Mutating a minibinder against ArsR

The target was the regulatory protein ArsR from Fluviicola.

Target sequence: MGSTKKEQYTRIQLDYAGYTKALGHPARISIVEYLNHYPRGKCREFVRLTKLSRSTISQHLNELINAGVVFERYDDWSNDHYYFLNPRARDLFIEIAQIFCNCQPMT

Starting binder: MTREELQAEFRRFAEAVRAGEEPDDEQVERFARAVRSQLFDFLASGDDDEWLRNFFIAAGLLALALEPDIRRRRRRRRRRG

A model of the two together, with the target as the first chain:
């Protein structure tokens, strides 16, 4: 990270940059919006929602998972994955909004 | 809603939530619809203004955080279905 302790960022500030990057695509916003309304989603539902291919949806899901916005679980009984928002998503989204509000230009 | 009005609403909602205040349902719904529409238009336009991009994403996330409370309250009022 550079020098010893002087260049550390808060975890939220580092996560903020990752979150805004991950959410800068209409398909990923649509997926998050869906999961905000329905607690669990499957890939086929996101395909239906966005009209994008399954492989494209998988790429978007990986971006959201890598950013920590969406979590994935494998259900052995159904032999299928399902997706859900980070359980702390509401608090996370509020914190991101408040960080932006505090960092607005003065003039 | 203009961009300037949307920015003012975003600040007001962010400050109200920090203060522990419960936002008005109708105002949140109007805000959420406006933000979603303008965010999608911005992303489709290819505009590369980083500040504006980050504003629309932050506003969209705030709207998403507030919408479940409205949906929960609406279900309670509509108990028939």
């Amino acid at each position: 990270m550079g020098s010893t302790k002087k260049e550390q960022y808060t975890r939220i500030q580092l996560d903020y940059a990752g979150y805004t990057k991950a959410l800068g695509h209409p398909a990923r916003i649509s997926i998050v919006e869906y999961l905000n309304h329905y607690p669990r989603g499957k890939c086929r539902e996101f395909v239906r929602l966005t009209k994008l291919s399954r492989s494209t949806i998988s790429q978007h899901l990986n971006e959201l998972i890598n950013a920590g916005v969406v979590f994935e679980r494998y259900d052995d009984w159904s032999n299928d994955h399902y997706y859900f928002l980070n359980p702390r998503a509401r608090d996370l989204f509020i914190e991101i909004a408040q960080i932006f509000c505090n960092c607005q230009p003065m003039t | 809603m203009t961009r300037e009005e949307l920015q003012a609403e975003f600040r007001r909602f962010a400050e109200a939530v920090r203060a522990g205040e419960e936002p008005d349902d109708e105002q949140v719904e109007r805000f959420a619809r406006a933000v979603r529409s303008q965010l999608f238009d911005f992303l489709a336009s290819g505009d590369d203004d980083e500040w504006l991009r980050n504003f629309f994403i932050a506003a969209g996330l705030l709207a998403l955080a507030l919408e479940p409370d409205i949906r929960r309250r609406r279900r309670r009022r509509r108990r028939r279905g």

Binding was never measured; every structure and outcome here was computed.

Round 1 combined V17G, L43M, R53E and L64E, and predicted affinity fell sharply. V17 had rested on target I94, L43 on target G24, H25 and P26, and L64 on target E33, N36 and F93, while R53 had hydrogen-bonded to the backbone of target T20. The variant could not be placed reliably. A carboxylate near target E33 may have been unfavorable, but the four effects were inseparable.

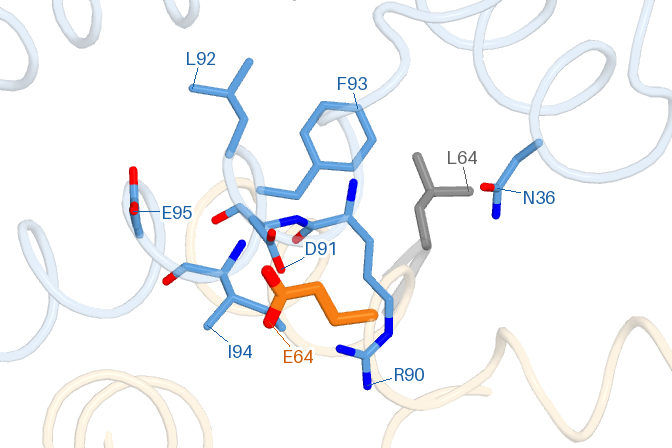
L64E overlaid on the earlier pose near target N36, R90 and F93, with the old side chain gray, the new one orange and the target blue. The close-ups each come from a single predicted structure, whose polar contacts are dashed; the text follows the consensus of the predictions, so the two can differ.

For A14V and A32G in round 2, the model expected binding to rise. In binder helix 1, A14 had touched only target C101, whereas valine also reached A97 and Q98. Position 32 made no lasting contact either way. Better filling by a branched, nonpolar side chain was a plausible cause, though neither mutation was tested alone. This variant became the incumbent.

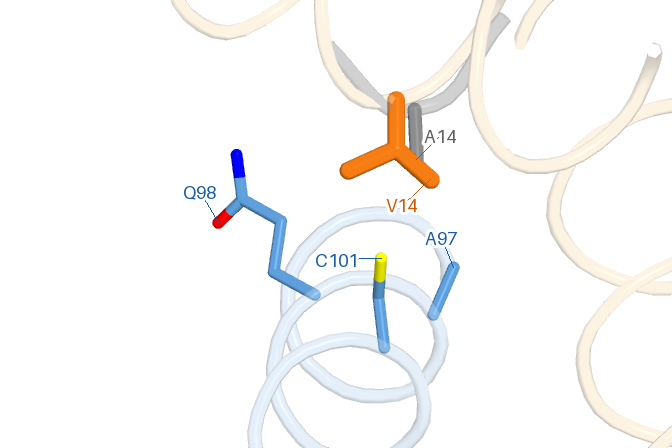
A14V beside target A97, Q98 and C101.

In silico, round 3's R11L, R36L, L39N and L64N lowered affinity greatly. R11 had lain against target C101 and M106, R36 had formed a salt bridge with target E33, L39 had covered target I29, and L64 had met target E33 and N36. No dependable pose emerged. Removing a charge pair while making two leucines polar could have hurt in several ways.

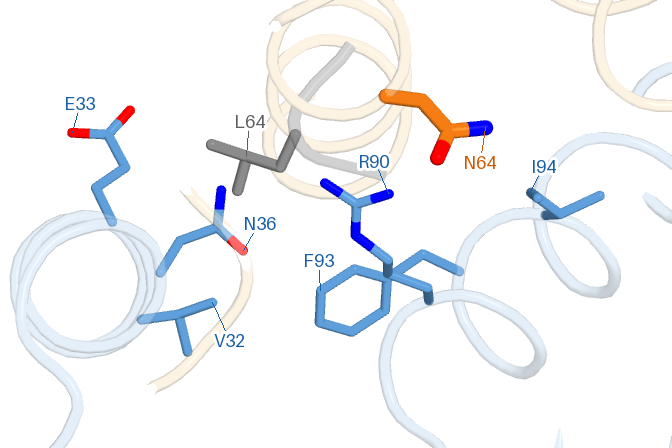
L64N overlaid on the earlier pose near target E33, N36 and F93.

Given F55I and L64H in round 4, the model expected much diminished binding. Both sat in binder helix 3, where F55 had leaned on target F100 and L64 had packed against target E33 and N36, with a backbone hydrogen bond to N36. The variant's position on the target was too uncertain to assign new contacts or blame.

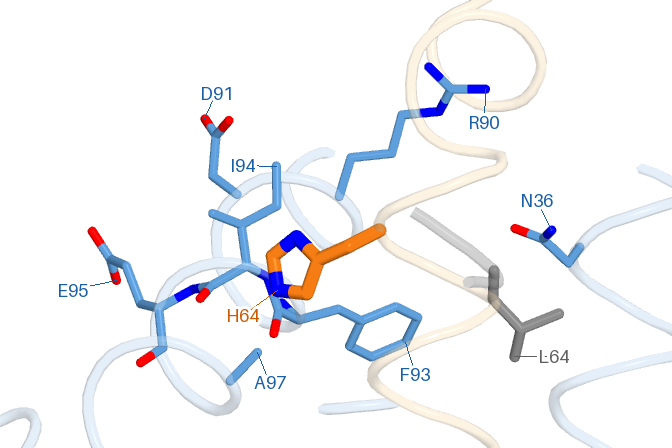
L64H overlaid on the earlier pose near target N36, R90 and F93.

Relative to the incumbent, round 5's G60Y was predicted to bind better. Glycine had offered no steady contact from helix 3. Tyrosine lay against target I29 and hydrogen-bonded to target E33, so its ring and hydroxyl apparently suited a spot where nonpolar surface adjoined an acid. G60Y was carried forward.

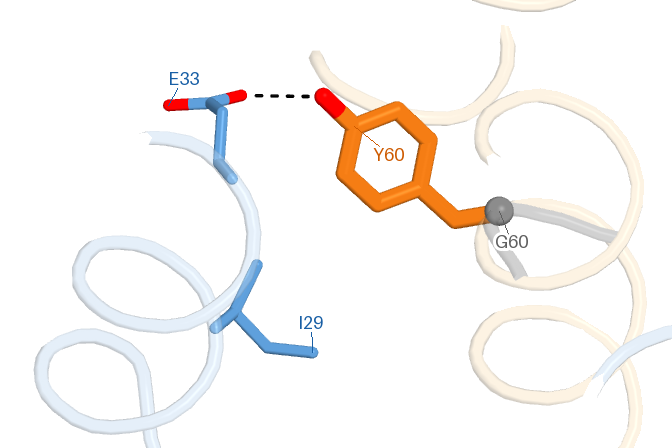
G60Y with target I29 and E33.

Round 6's W51Y left predicted affinity about unchanged. Tryptophan had touched target F100 and M106, and the smaller ring kept only F100, suggesting that the M106 contact contributed little. The incumbent stayed.

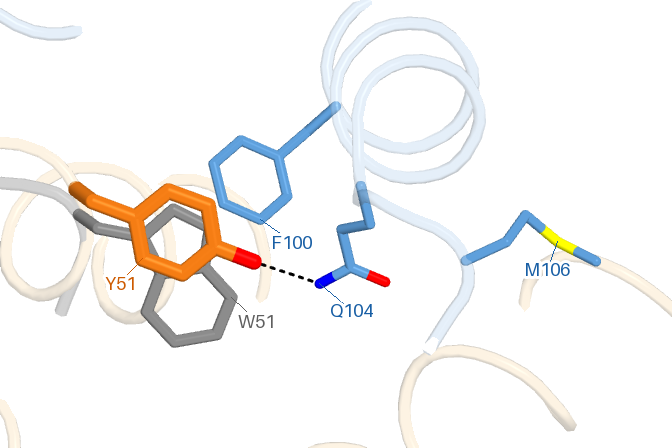
W51Y near target F100, Q104 and M106.

For F40V and L43V in round 7, the model expected binding to fall steeply. In binder helix 2, F40 had covered target P26 and I29, and L43 had spanned target G24, H25 and P26. V40 lost its hold, and V43 reached only P26. The valines were probably too short to cover this patch, though their separate costs were unknown.

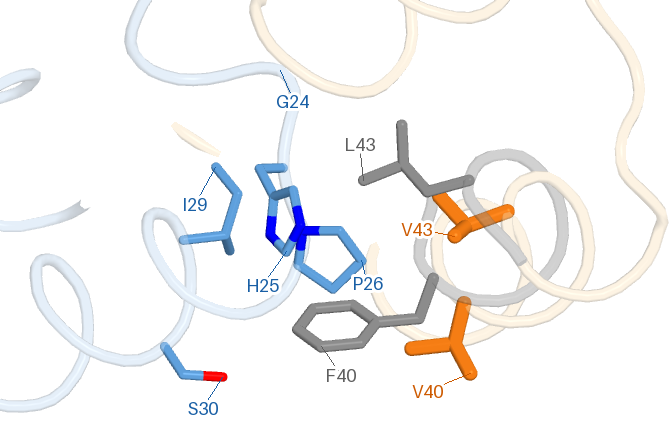
F40V and L43V facing target G24, H25, P26 and I29.

In silico, round 8's Y60W lowered affinity. Tryptophan touched more of the target, namely L23, I29, V32 and E33, but gave up tyrosine's hydrogen bond to E33. Binder R53 also lost its bond to the backbone of target T20. The extra bulk seemingly did not make up for the missing hydroxyl.

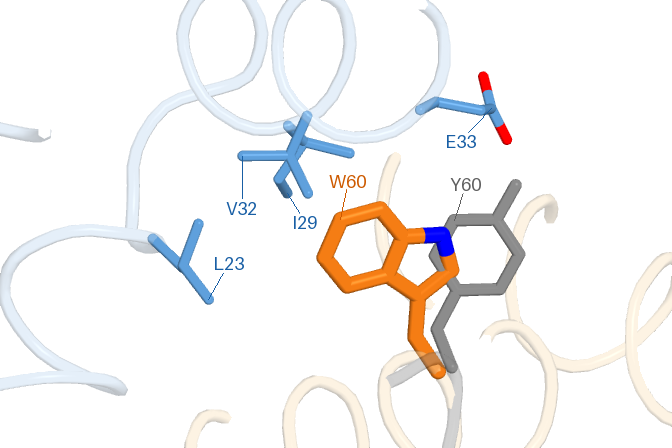
Y60W among target L23, I29, V32 and E33.

Given P68I in round 9, the model expected essentially unaltered binding. The proline, in the loop after helix 3, had made no steady contact, while isoleucine reached target R90. Other contacts came and went, including the loss of binder L64's backbone bond to target N36, and the changes may have cancelled. It was not kept.

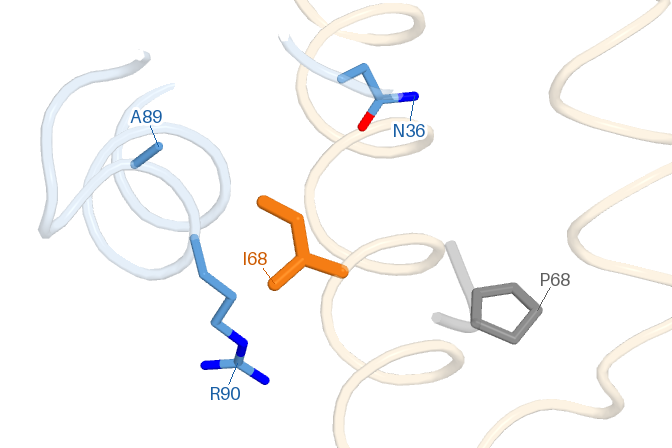
P68I near target N36, A89 and R90, with the earlier binder overlaid on the new pose.

Round 10, with F40G, W51Y, R53F and R71A, was predicted to bind far worse than the incumbent. G40 abandoned target P26 and I29, Y51 touched target F100 and Q104, and A71 lost a glancing contact with target H37. F53 lay on target T20 and G24, replacing arginine's hydrogen bond to the T20 backbone. W51Y alone had been neutral, which cast suspicion on the other mutations or their combination.

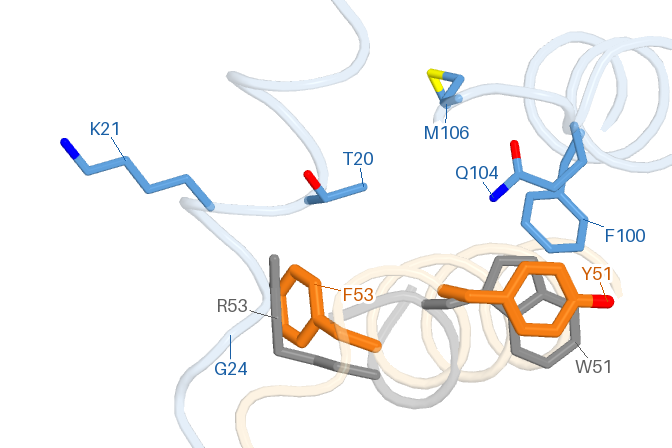
W51Y and R53F near target T20, G24, F100 and Q104.

Round 11's L64F and R72K lowered predicted affinity substantially. Phenylalanine packed against target V32, N36 and F93, but leucine's backbone bond to N36 was gone, as were binder E67's contacts with target H37. K72 no longer held a positive charge near target R90, which would ordinarily help. The larger ring may therefore have displaced the end of helix 3, although it was not tested alone.

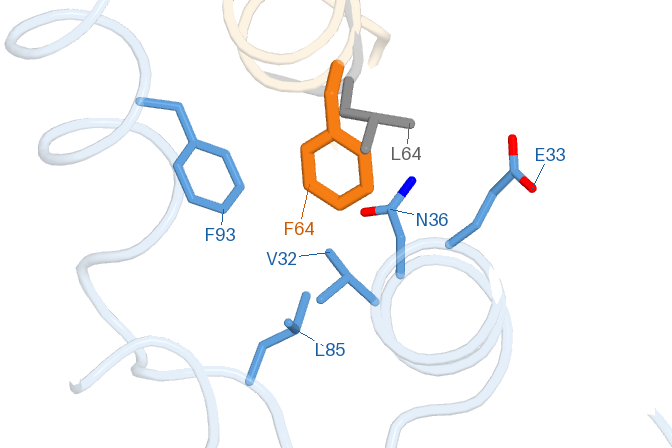
L64F beside target V32, N36 and F93.

For F40G, W51E, F55M and I57V in round 12, the model expected binding to rise. G40 left target P26 and I29, E51 and M55 both left target F100 and M106, and E51 only grazed target Y9. V57 retained isoleucine's contacts with target T20 and L23. Elsewhere, binder R53 traded its hydrogen bond for packing on target K21 and G24, and binder A58 reached target I96. Shedding bulk may have let helix 3 settle differently, but the contacts did not clearly explain the gain. All four mutations entered the incumbent. F40 was thus dispensable here, making L43V the stronger suspect in round 7.

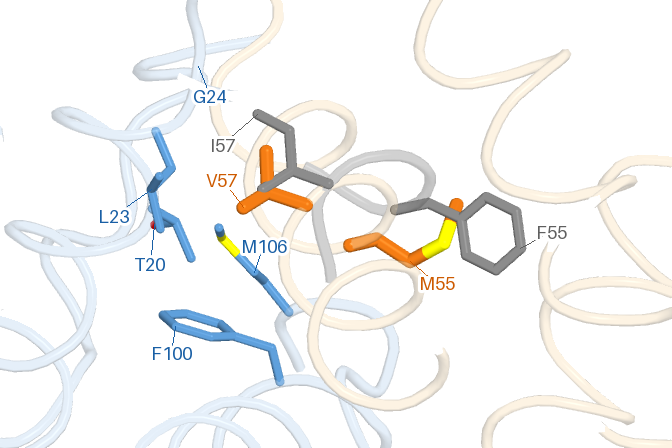
I57V and F55M near target T20, L23 and F100.

In silico, round 13's E50K had little effect on affinity. Glutamate had touched target K5, and lysine made no steady contact. Since even a charge reversal was tolerated, this contact seemed peripheral. E50 was retained.

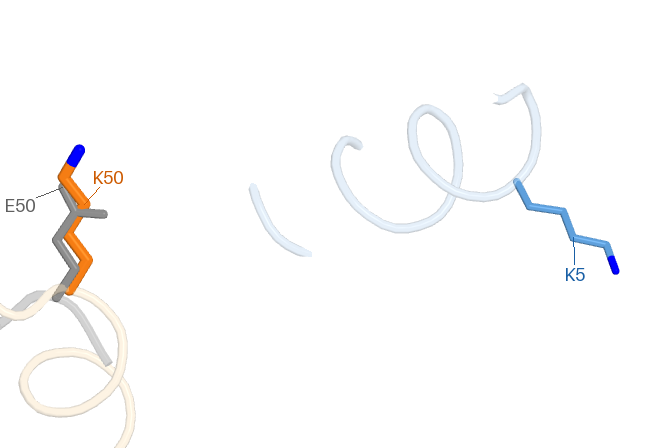
E50K near target K5.

Given N54E in round 14, the model expected diminished binding. Both residues packed against target T20 and F100, but only asparagine hydrogen-bonded to T20. A short, neutral amide probably fitted this partly nonpolar site better than a longer, charged carboxylate.

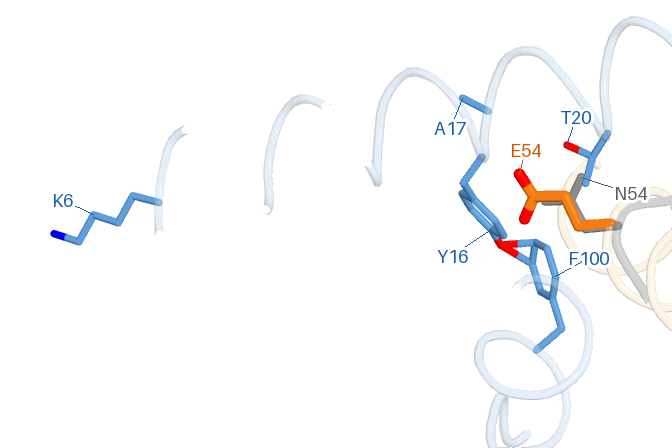
N54E near target T20 and F100.

Round 15's R36H was predicted to bind far worse than the incumbent. Arginine had lain along target I29 and formed a salt bridge with target E33, while histidine kept only a hydrogen bond to E33. Binder Y60 also stopped packing on E33. Both the reach and the positive charge of arginine appeared to matter.

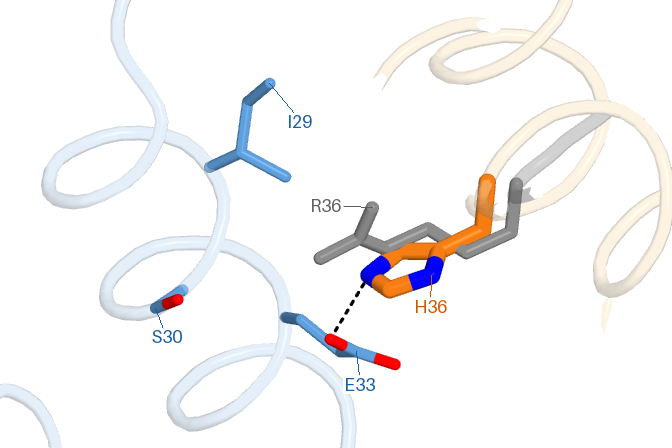
R36H with target I29, S30 and E33.

Round 16's L61N cut predicted affinity severely. From helix 3, leucine had contacted target L23, F93 and I96, whereas asparagine touched only F93. A polar amide presumably left this hydrophobic cluster underfilled and found no partner to replace its bonds to water.

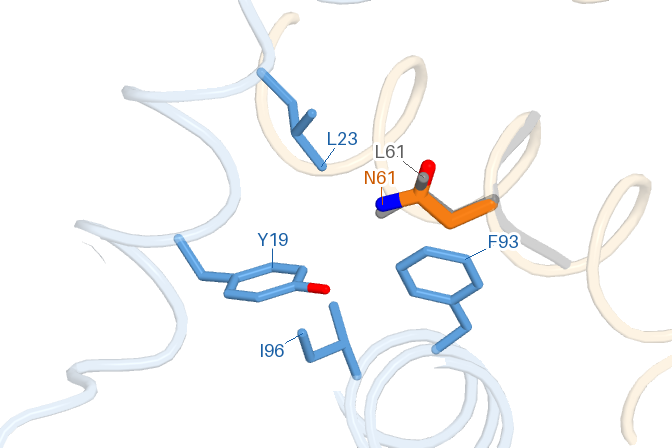
L61N facing target L23, F93 and I96.

For R36E, E51W, N54L and A58V in round 17, the model expected binding to fall a long way. R36 had paired with target E33, E51 had brushed target Y9, N54 had bonded to target T20, and A58 had sat against target I96 and F100. No trustworthy pose was found. Repulsion from E33, the lost hydrogen bond and crowding at position 58 were all possible causes.

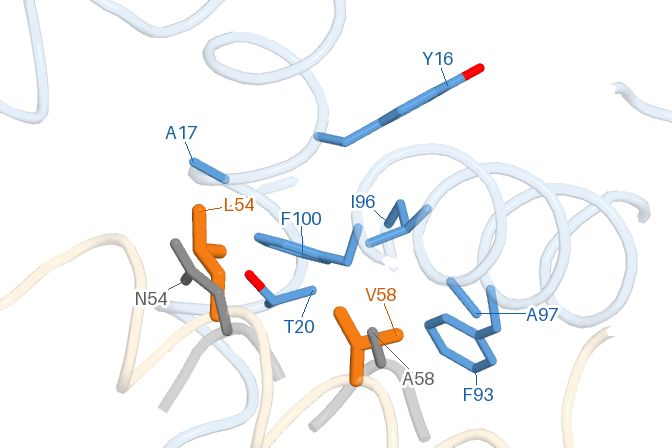
A58V and N54L overlaid on the earlier pose near target T20, I96 and F100.

The best design was that of round 12, carrying A14V, A32G, F40G, W51E, F55M, I57V and G60Y. It was predicted to bind far better than the starting binder, with a confidently modelled interface.

Final binder: MTREELQAEFRRFVEAVRAGEEPDDEQVERFGRAVRSQLGDFLASGDDDEELRNMFVAAYLLALALEPDIRRRRRRRRRRG

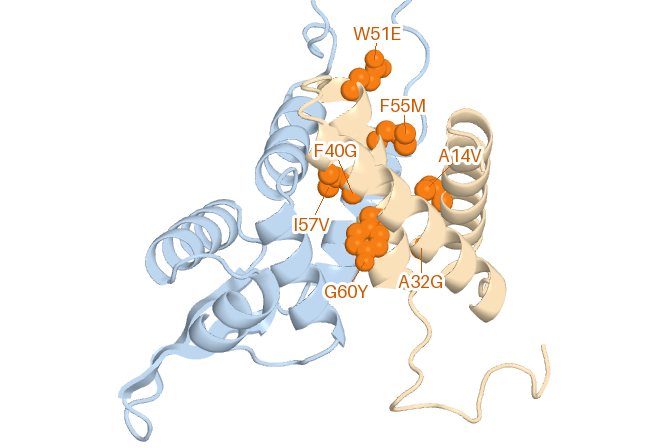
The final complex, with the target pale blue, the binder pale orange and side chains that differ from the start as orange spheres.

Overall, the predictions favored a nonpolar core with well-placed polar partners. Single mutations supported leucine at binder position 61 against target L23, F93 and I96, arginine at 36 and tyrosine at 60 against target I29 and E33, and asparagine at 54 against target T20. Combined mutations gave weaker support to valine at 14 near target A97, Q98 and C101, leucine at 43 over target G24 to P26, and leucine at 64 beside target N36. Binder F10, V17, L39, V57, A58, L62 and A65 supplied further nonpolar packing.

The predictions argued against making position 61 polar, putting an acid at 54, or giving up the salt bridge at 36 or the hydroxyl at 60. Every variant that replaced L64 also fared badly, though always with other mutations present. Positions 50, 51 and 68 tolerated the single changes tried, and the aromatics at 40, 51 and 55 could be shed together alongside I57V. Touching more of the target did not by itself improve predicted binding.